Shaping a minibinder against a phage gp6-like head-tail connector protein

The binder covers a surface of the phage gp6-like head-tail connector protein made up of two helical stretches, a short strand and the loop that follows it. The binder itself is a helical protein of 94 residues.

Target sequence: MVNYNFYRTEYCGDSIEAADFDRLSKRASEQLARYEKIYRVDGDEAARSMAVCAMADALYYFEAAANGGAVTSSSIGSVSSSRQAPEIDVSAKSQNRELYRCASLYMDIYRGCGQC

Starting binder: MSSKELKKKLQESYNRLEEMFENPEEYDFLDIEEEFSYFMKLINKLLEDKEDKEELFELYKKLEEKIDKYDKENGLGFKSPSSVDDFYEFQKNR

This is the structural model for those sequences.
């Protein structure tokens, strides 16, 4: 199981707080297991852990976008006069495509039956 | 399951894949990939029974053109076999 220390120190993630990480990493691991049933998925344990972290980050961003998101002004001593939520497609199709892309950054995924 | 039953299921899976590719708005990419995985599982079982691998590869090639178009539209970048021998060796290395 990927833990929060790995996320912070090896993956260098900074989006997910400790309280949410186990939930998001579990969902990411479940999706990766789904790929292993569908596809041939190759990679060592470190690559798998990185993939889970990248997918968990993606899930975080989709949850944030679905909840309206927040814009933080960091301009020089003044508050920005406009706030724009990113235009992020939170549909199941878009999430599935992004999660696949994140996993493929670290793991080699080949089409065909996974459990042949 | 008999070779006849496997070939029937293979044809049914092929028909479902064609429908999915013709109606992409109705299906998620993972729905298509799950059906394709099932299709390949049937192919592998028929190869175990020493069925004509040329016939099986021809069915795969008919779908490959549609899958390649789908891959480009979705940026997936999968590797696919390019011949019957490559197709068979690819399945053995899984």
């Amino acid at each position: 199981m990927v833990n929060y220390n790995f996320y912070r120190t090896e993956y260098c993630g900074d989006s997910i707080e400790a309280a949410d990480f186990d939930r998001l990493s579990k969902r990411a691991s479940e999706q990766l297991a789904r790929y292993e049933k569908i596809y041939r998925v190759d990679g060592d344990e470190a690559a798998r852990s990185m993939a889970v972290c990248a997918m968990a980050d993606a899930l975080y961003y989709f949850e944030a976008a679905a909840n309206g998101g927040a814009v933080t002004s960091s301009s020089i001593g003044s508050v920005s006069s406009s706030r724009q939520a990113p235009e992020i497609d939170v549909s199941a199709k878009s999430q599935n495509r992004e999660l696949y892309r994140c996993a493929s950054l670290y793991m080699d995924i080949y089409r065909g039956c996974g459990q042949c | 399951m008999s070779s006849k039953e496997l070939k029937k299921k293979l044809q049914e899976s092929y028909n479902r894949l064609e429908e999915m590719f013709e109606n992409p708005e109705e299906y998620d990419f993972l729905d298509i990939e799950e059906e394709f995985s099932y299709f390949m599982k049937l192919i592998n079982k028929l190869l175990e029974d020493k069925e004509d691998k040329e016939e099986l590869f021809e069915l795969y090639k008919k779908l490959e053109e549609k899958i390649d178009k789908y891959d480009k539209e979705n940026g997936l970048g999968f590797k696919s076999p390019s011949s019957v021998d490559d197709f068979y060796e690819f399945q053995k290395n899984r």

Every structure and effect described here comes from computational prediction, and none has been confirmed by experiment. Each design makes substitutions in the current lead, the best binder so far, and is judged against it. The starting binder is the first lead.

Problem. Binder F36 rests against target R111, while F87 has no steady contact. What do F36Y and F87H do?

Solution. Predicted binding is reduced, so the lead stays. Y36 touches target R111 and G112, but contacts with target K93 and Y110 disappear elsewhere. Those losses may matter, though neither substitution can be blamed alone.

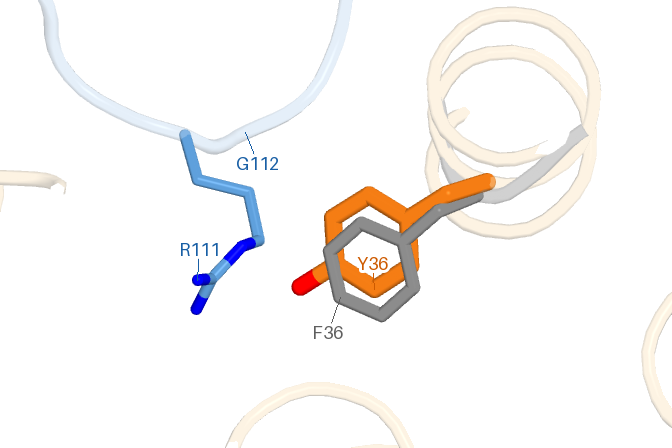
F36Y beside target R111 and G112, with the old side chain gray, the new one orange and target residues blue. These views use one predicted model apiece and draw its polar contacts as dashes; the discussion ignores those that don't recur across predictions.

Problem. Binder F29, in the second helix, lies against target N96, R97 and Y100. What if F29Y accompanies F36Y, next to target R111?

Solution. Predicted binding is greatly reduced, and the pair is dropped. No reliable bound arrangement emerges. An added hydroxyl may fit poorly at position 29, but that is only an inference.

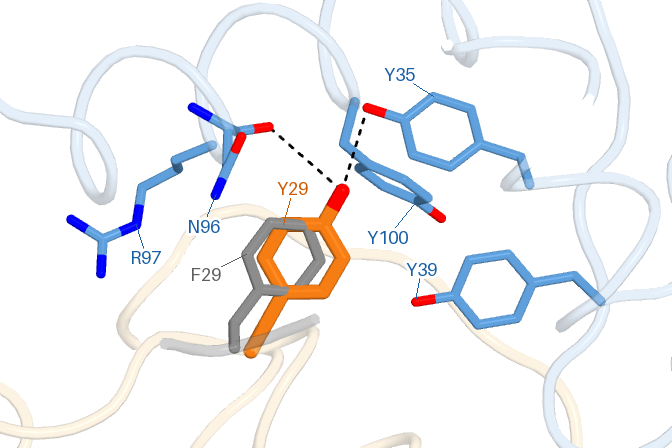
F29Y near target N96, R97 and Y100.

Problem. In the binder's loops, D28 touches target K93 and hydrogen-bonds to target N96, while R94 bonds to the backbone of target R111 and touches G112. How do D28K and R94F fare?

Solution. They leave predicted binding sharply reduced and are discarded. The binder's placement becomes uncertain. Plausibly, lysine repels target K93, or phenylalanine cannot replace arginine's polar interactions.

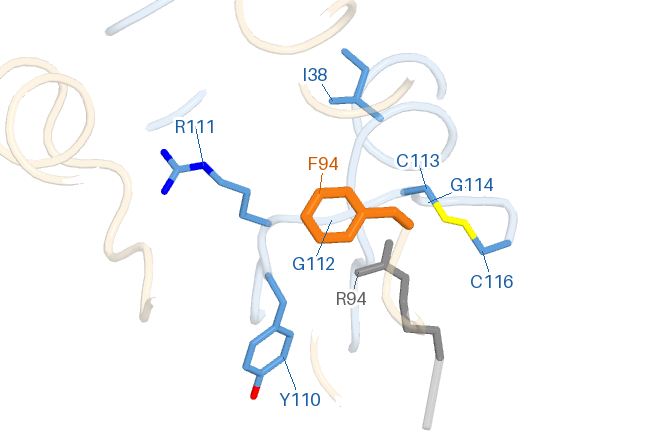
R94F, laid onto the earlier design's pose, near target R111 and G112.

Problem. Binder L30 nestles against target R34, Y35 and N96, and binder N74 hydrogen-bonds to target R97. What follows from L30P with N74K?

Solution. The lead holds, as predicted binding is much reduced. The model settles on no dependable complex. Proline may distort the second helix, and lysine may be unwelcome beside a positive arginine.

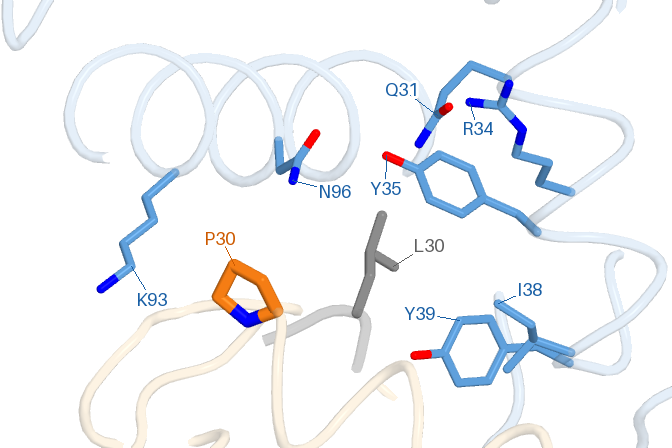
L30P among target R34, Y35 and N96.

Problem. Binder E33 touches target Y39 and forms a salt bridge with target R111, which binder I67 meets from the third helix. What about E33H with I67T?

Solution. Predicted binding is improved, and this becomes the current lead. H33 hydrogen-bonds to target Y39, both new residues touch target R111, and binder E64 now forms a salt bridge with that arginine. The pair probably gains a hydrogen bond while preserving charge pairing.

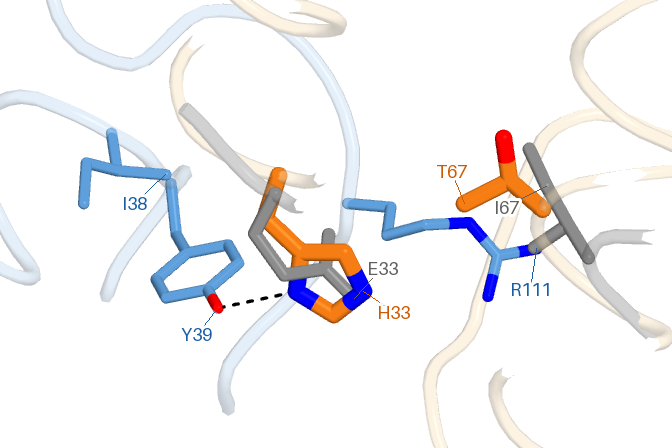
E33H and I67T with target I38, Y39 and R111.

Problem. Binder F36 now touches target R111 and G112, and loop residue F78 lies against target Y39, Y100, I109 and R111. What happens with F36Y and F78I?

Solution. Both are carried forward, because predicted binding is improved. Y36 keeps the same partners, and I78 trades target Y100 for Y110. Binder G75 and L76 gain contacts with target R97, suggesting that a smaller side chain lets the loop resettle, although the credit cannot be divided.

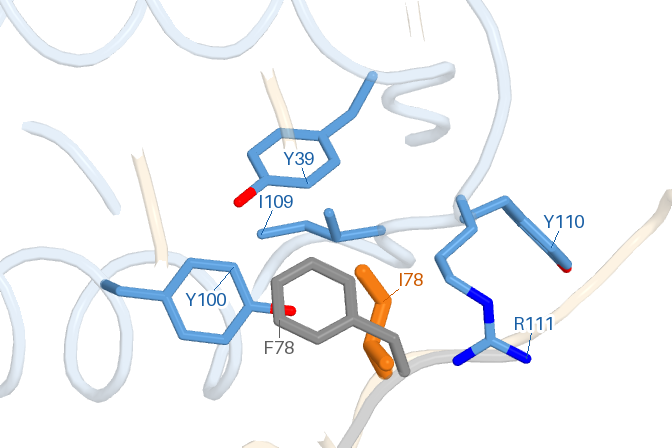
F78I among target Y39, Y100, I109, Y110 and R111.

Problem. The backbone of binder P24 hydrogen-bonds to target K93. Binder S37 bonds to the backbone of target I38 and touches C113. How do P24E and S37F compare?

Solution. Predicted binding is reduced, and neither is kept. E24 only grazes target K93. F37 keeps serine's neighbours without its hydrogen bond, and binder M40 and K41 lose contacts with the target loop, perhaps because the ring props the surfaces apart.

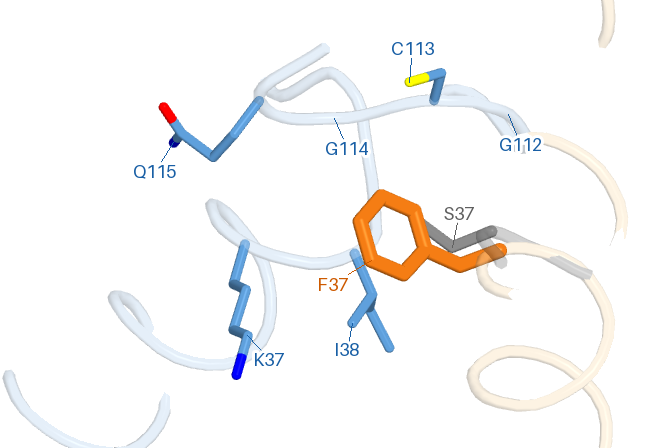
S37F near target I38 and C113.

Problem. Binder L30 now meets target Y35, Y39 and N96, while L76 leans on target R97 and Y100. What do L30Y and L76I bring?

Solution. Predicted binding is essentially unchanged, so the lead remains. Y30 hydrogen-bonds to target Q31 and R34 and touches Y35 and I38, while I76 keeps leucine's partners. The new contacts seem to offset those given up.

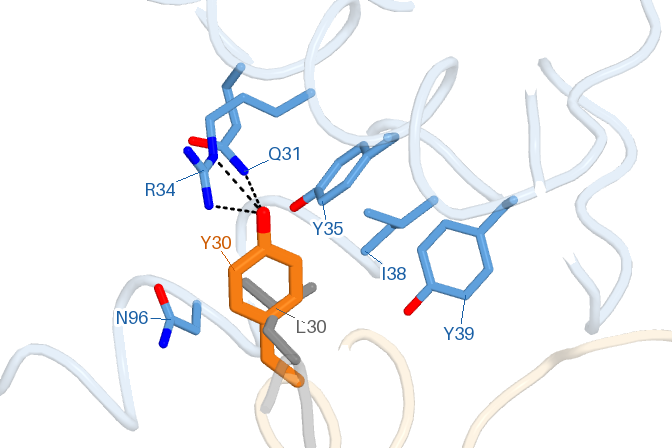
L30Y with target Q31, R34, Y35 and I38.

Problem. Binder S37 bonds to the backbone of target I38, and loop residue P81 just brushes target R111. What is the effect of S37Y with P81W?

Solution. The design is set aside with reduced predicted binding. W81 reaches target Y110 and C113, but Y37 lacks the hydrogen bond, and binder positions 37, 40 and 41 all lose target C113. As with phenylalanine, a ring at 37 appears too bulky.

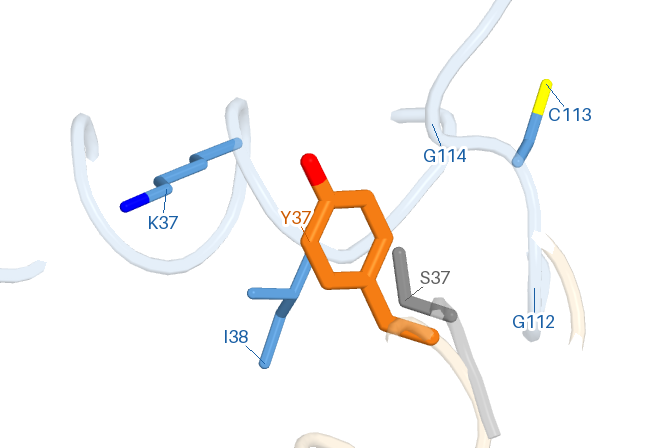
S37Y near target I38, G112 and C113.

Problem. In the second helix, binder Y36 touches target R111 and G112, and K41 touches target C113. Do Y36W and K41E make a difference?

Solution. Predicted binding is about the same, and the lead stays. W36 retains only target R111, and E41 shifts to target C116. A few contacts vanish elsewhere, so the contacts alone do not explain the tolerance.

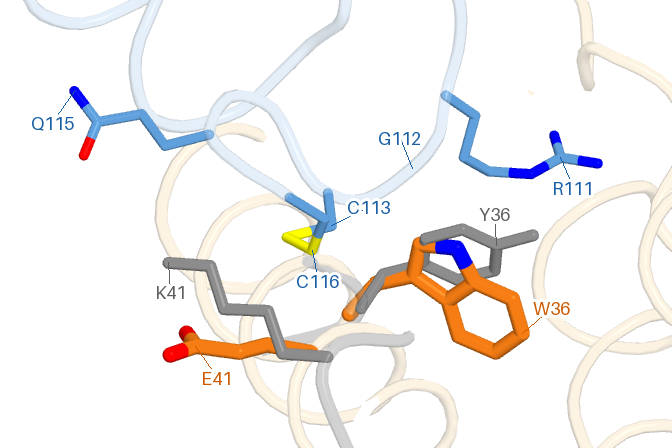
K41E and Y36W with target R111, G112, C113 and C116.

Problem. Binder L30 sits against target Y35, Y39 and N96, and E64 pairs with target R111. What comes of L30M and E64D?

Solution. With predicted binding practically unchanged, neither is adopted. M30 still touches target Y35 and N96, and D64 keeps the salt bridge. Both substitutions conserve the chemistry, which likely explains the result.

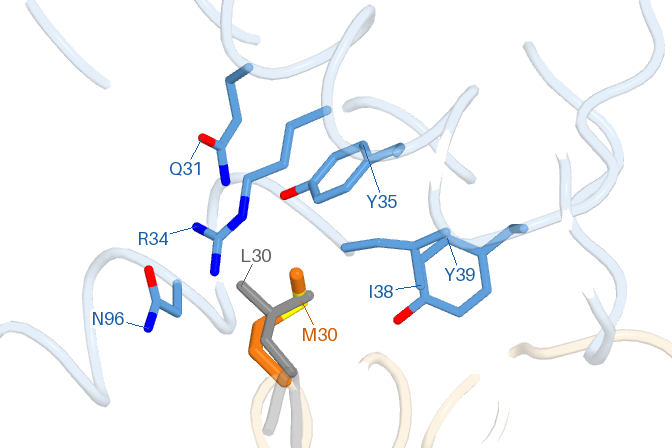
L30M among target Y35, Y39 and N96.

Problem. Binder loop residue G77 scarcely reaches target Y100, and F87 has no lasting partner. How does G77N with F87H turn out?

Solution. Improved predicted binding makes this the current lead. N77 hydrogen-bonds through its backbone to target Y100, and also bonds to the side chain and backbone of target S104. H87 makes no steady contact, so asparagine's amide is the likelier cause, though it is not tested alone.

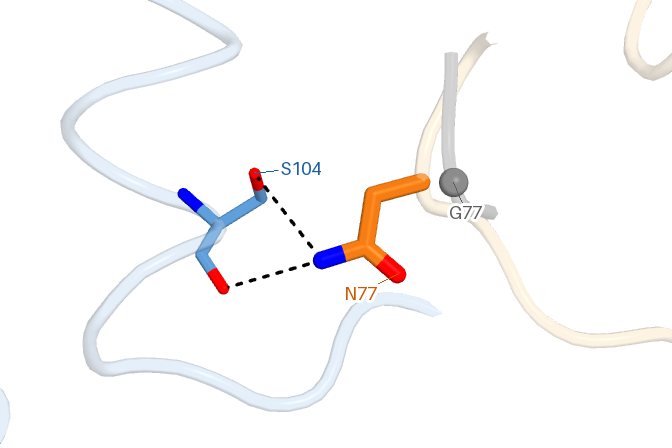
G77N beside target S104.

Problem. Binder F29 spans target N96, R97 and Y100, while E64 forms its salt bridge with target R111. What do F29I and E64I do?

Solution. Predicted binding is greatly reduced, and the lead stands. I29 reaches only target R97, I64 hardly meets target R111, and binder N77 loses its bond to target Y100. Losing the broad ring and losing the charge could both contribute.

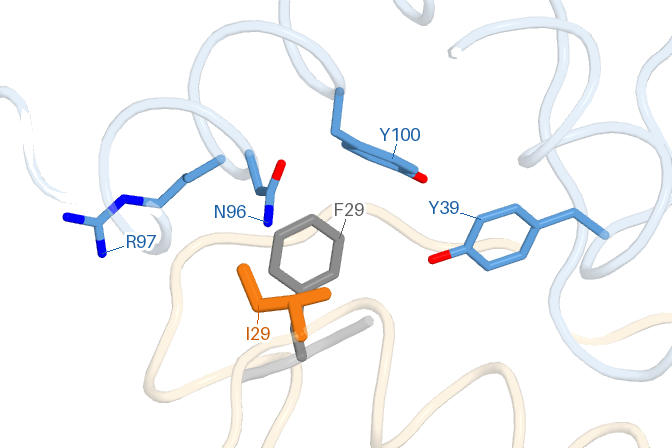
F29I near target N96, R97 and Y100.

Problem. Binder Y36 touches target R111 and G112, and I78 touches target Y39, I109, Y110 and R111. What if Y36F and I78F restore the original residues?

Solution. The reversal gives reduced predicted binding and is not kept. F36 has the same partners and F78 regains target Y100 in place of Y110, but binder L76 loses Y100 and N77 loses part of its hold on target S104. The larger residue at 78 may displace its loop neighbours.

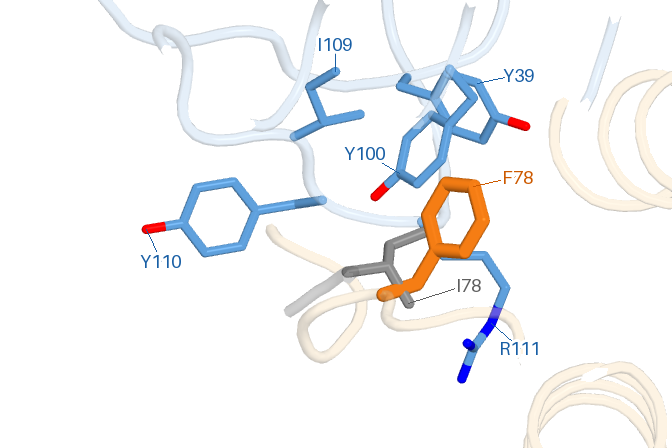
I78F among target Y39, Y100, I109, Y110 and R111.

Problem. Binder E34 forms a salt bridge with target R34 and touches I38, while binder D68 pairs with target R111. What results from E34D and D68F?

Solution. Predicted binding is roughly unchanged, leaving the lead in place. Both salt bridges go, though D34 still touches target I38 and F68 lies against target R111. These bridges appear dispensable, perhaps partly because R111 has other acidic partners.

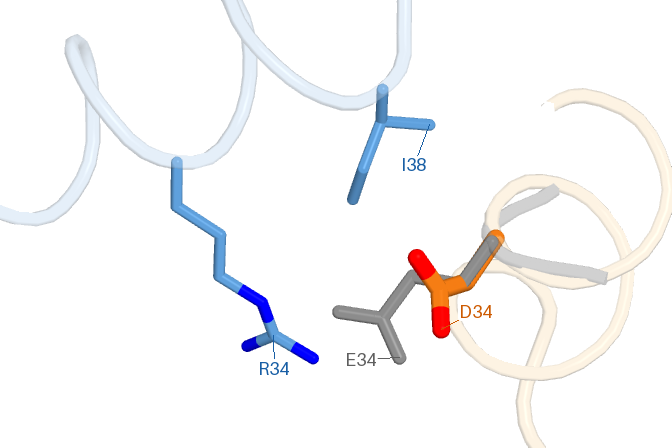
E34D with target R34 and I38.

Problem. Binder F29 covers target N96, R97 and Y100. Binder K79 pairs with target D108, touches Y110 and makes backbone hydrogen bonds with I109 and R111. How do F29Q and K79E fare?

Solution. Predicted binding is severely reduced, and both are dropped. No trustworthy complex is predicted. Glutamine removes an aromatic surface and glutamate would face the like charge of target D108, so either could be responsible.

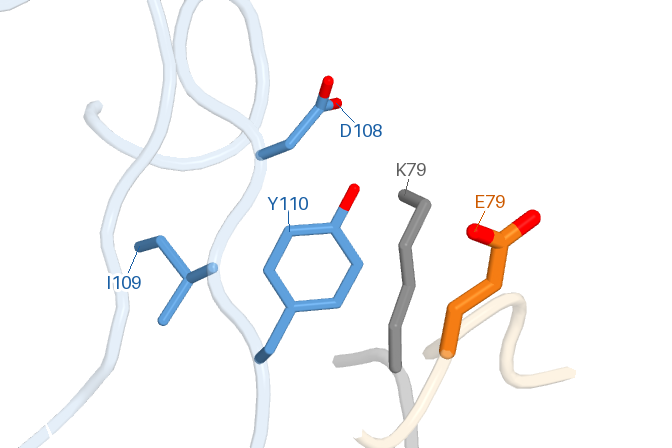
K79E beside target D108, I109 and Y110.

The best design overall carries E33H, F36Y, I67T, G77N, F78I and F87H. Its predicted binding is greatly improved over the start, and its interface is modelled with confidence.

Final binder: MSSKELKKKLQESYNRLEEMFENPEEYDFLDIHEEYSYFMKLINKLLEDKEDKEELFELYKKLEEKTDKYDKENGLNIKSPSSVDDHYEFQKNR

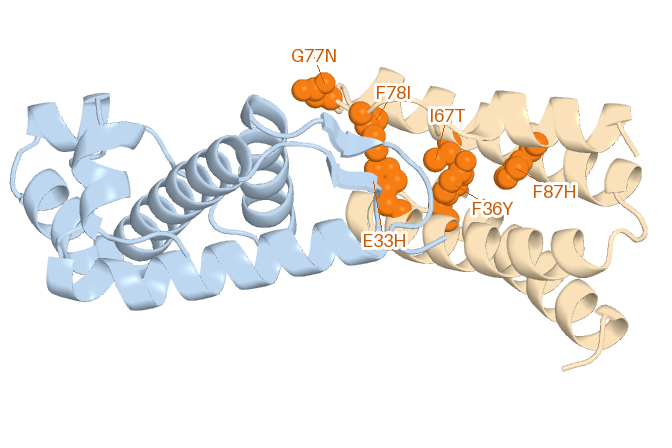
The whole final complex, with the target pale blue, the binder pale orange and side chains that differ from the start as orange spheres.

What, then, does this target want? Along the binder's second helix, the predictions favor phenylalanine at 29 against target N96, R97 and Y100, histidine at 33 bonding to target Y39, and a small serine at 37 reaching the backbone of target I38. Around target R111, they favor threonine at 67 among acidic neighbours, with either acid serving at 64. In the binder's loop, they favor asparagine at 77 for target S104, isoleucine at 78 (together with tyrosine at 36), and lysine at 79 opposite target D108. Binder position 30 accepts leucine, methionine or tyrosine, and 34, 41 and 68 also show latitude.

The predictions argue against aromatic rings at binder position 37 and against replacing F29. Proline at 30, loss of the acid at 64, phenylalanine at 94 and like charges facing target K93, R97 or D108 also look risky, although each of these warnings rests on paired substitutions.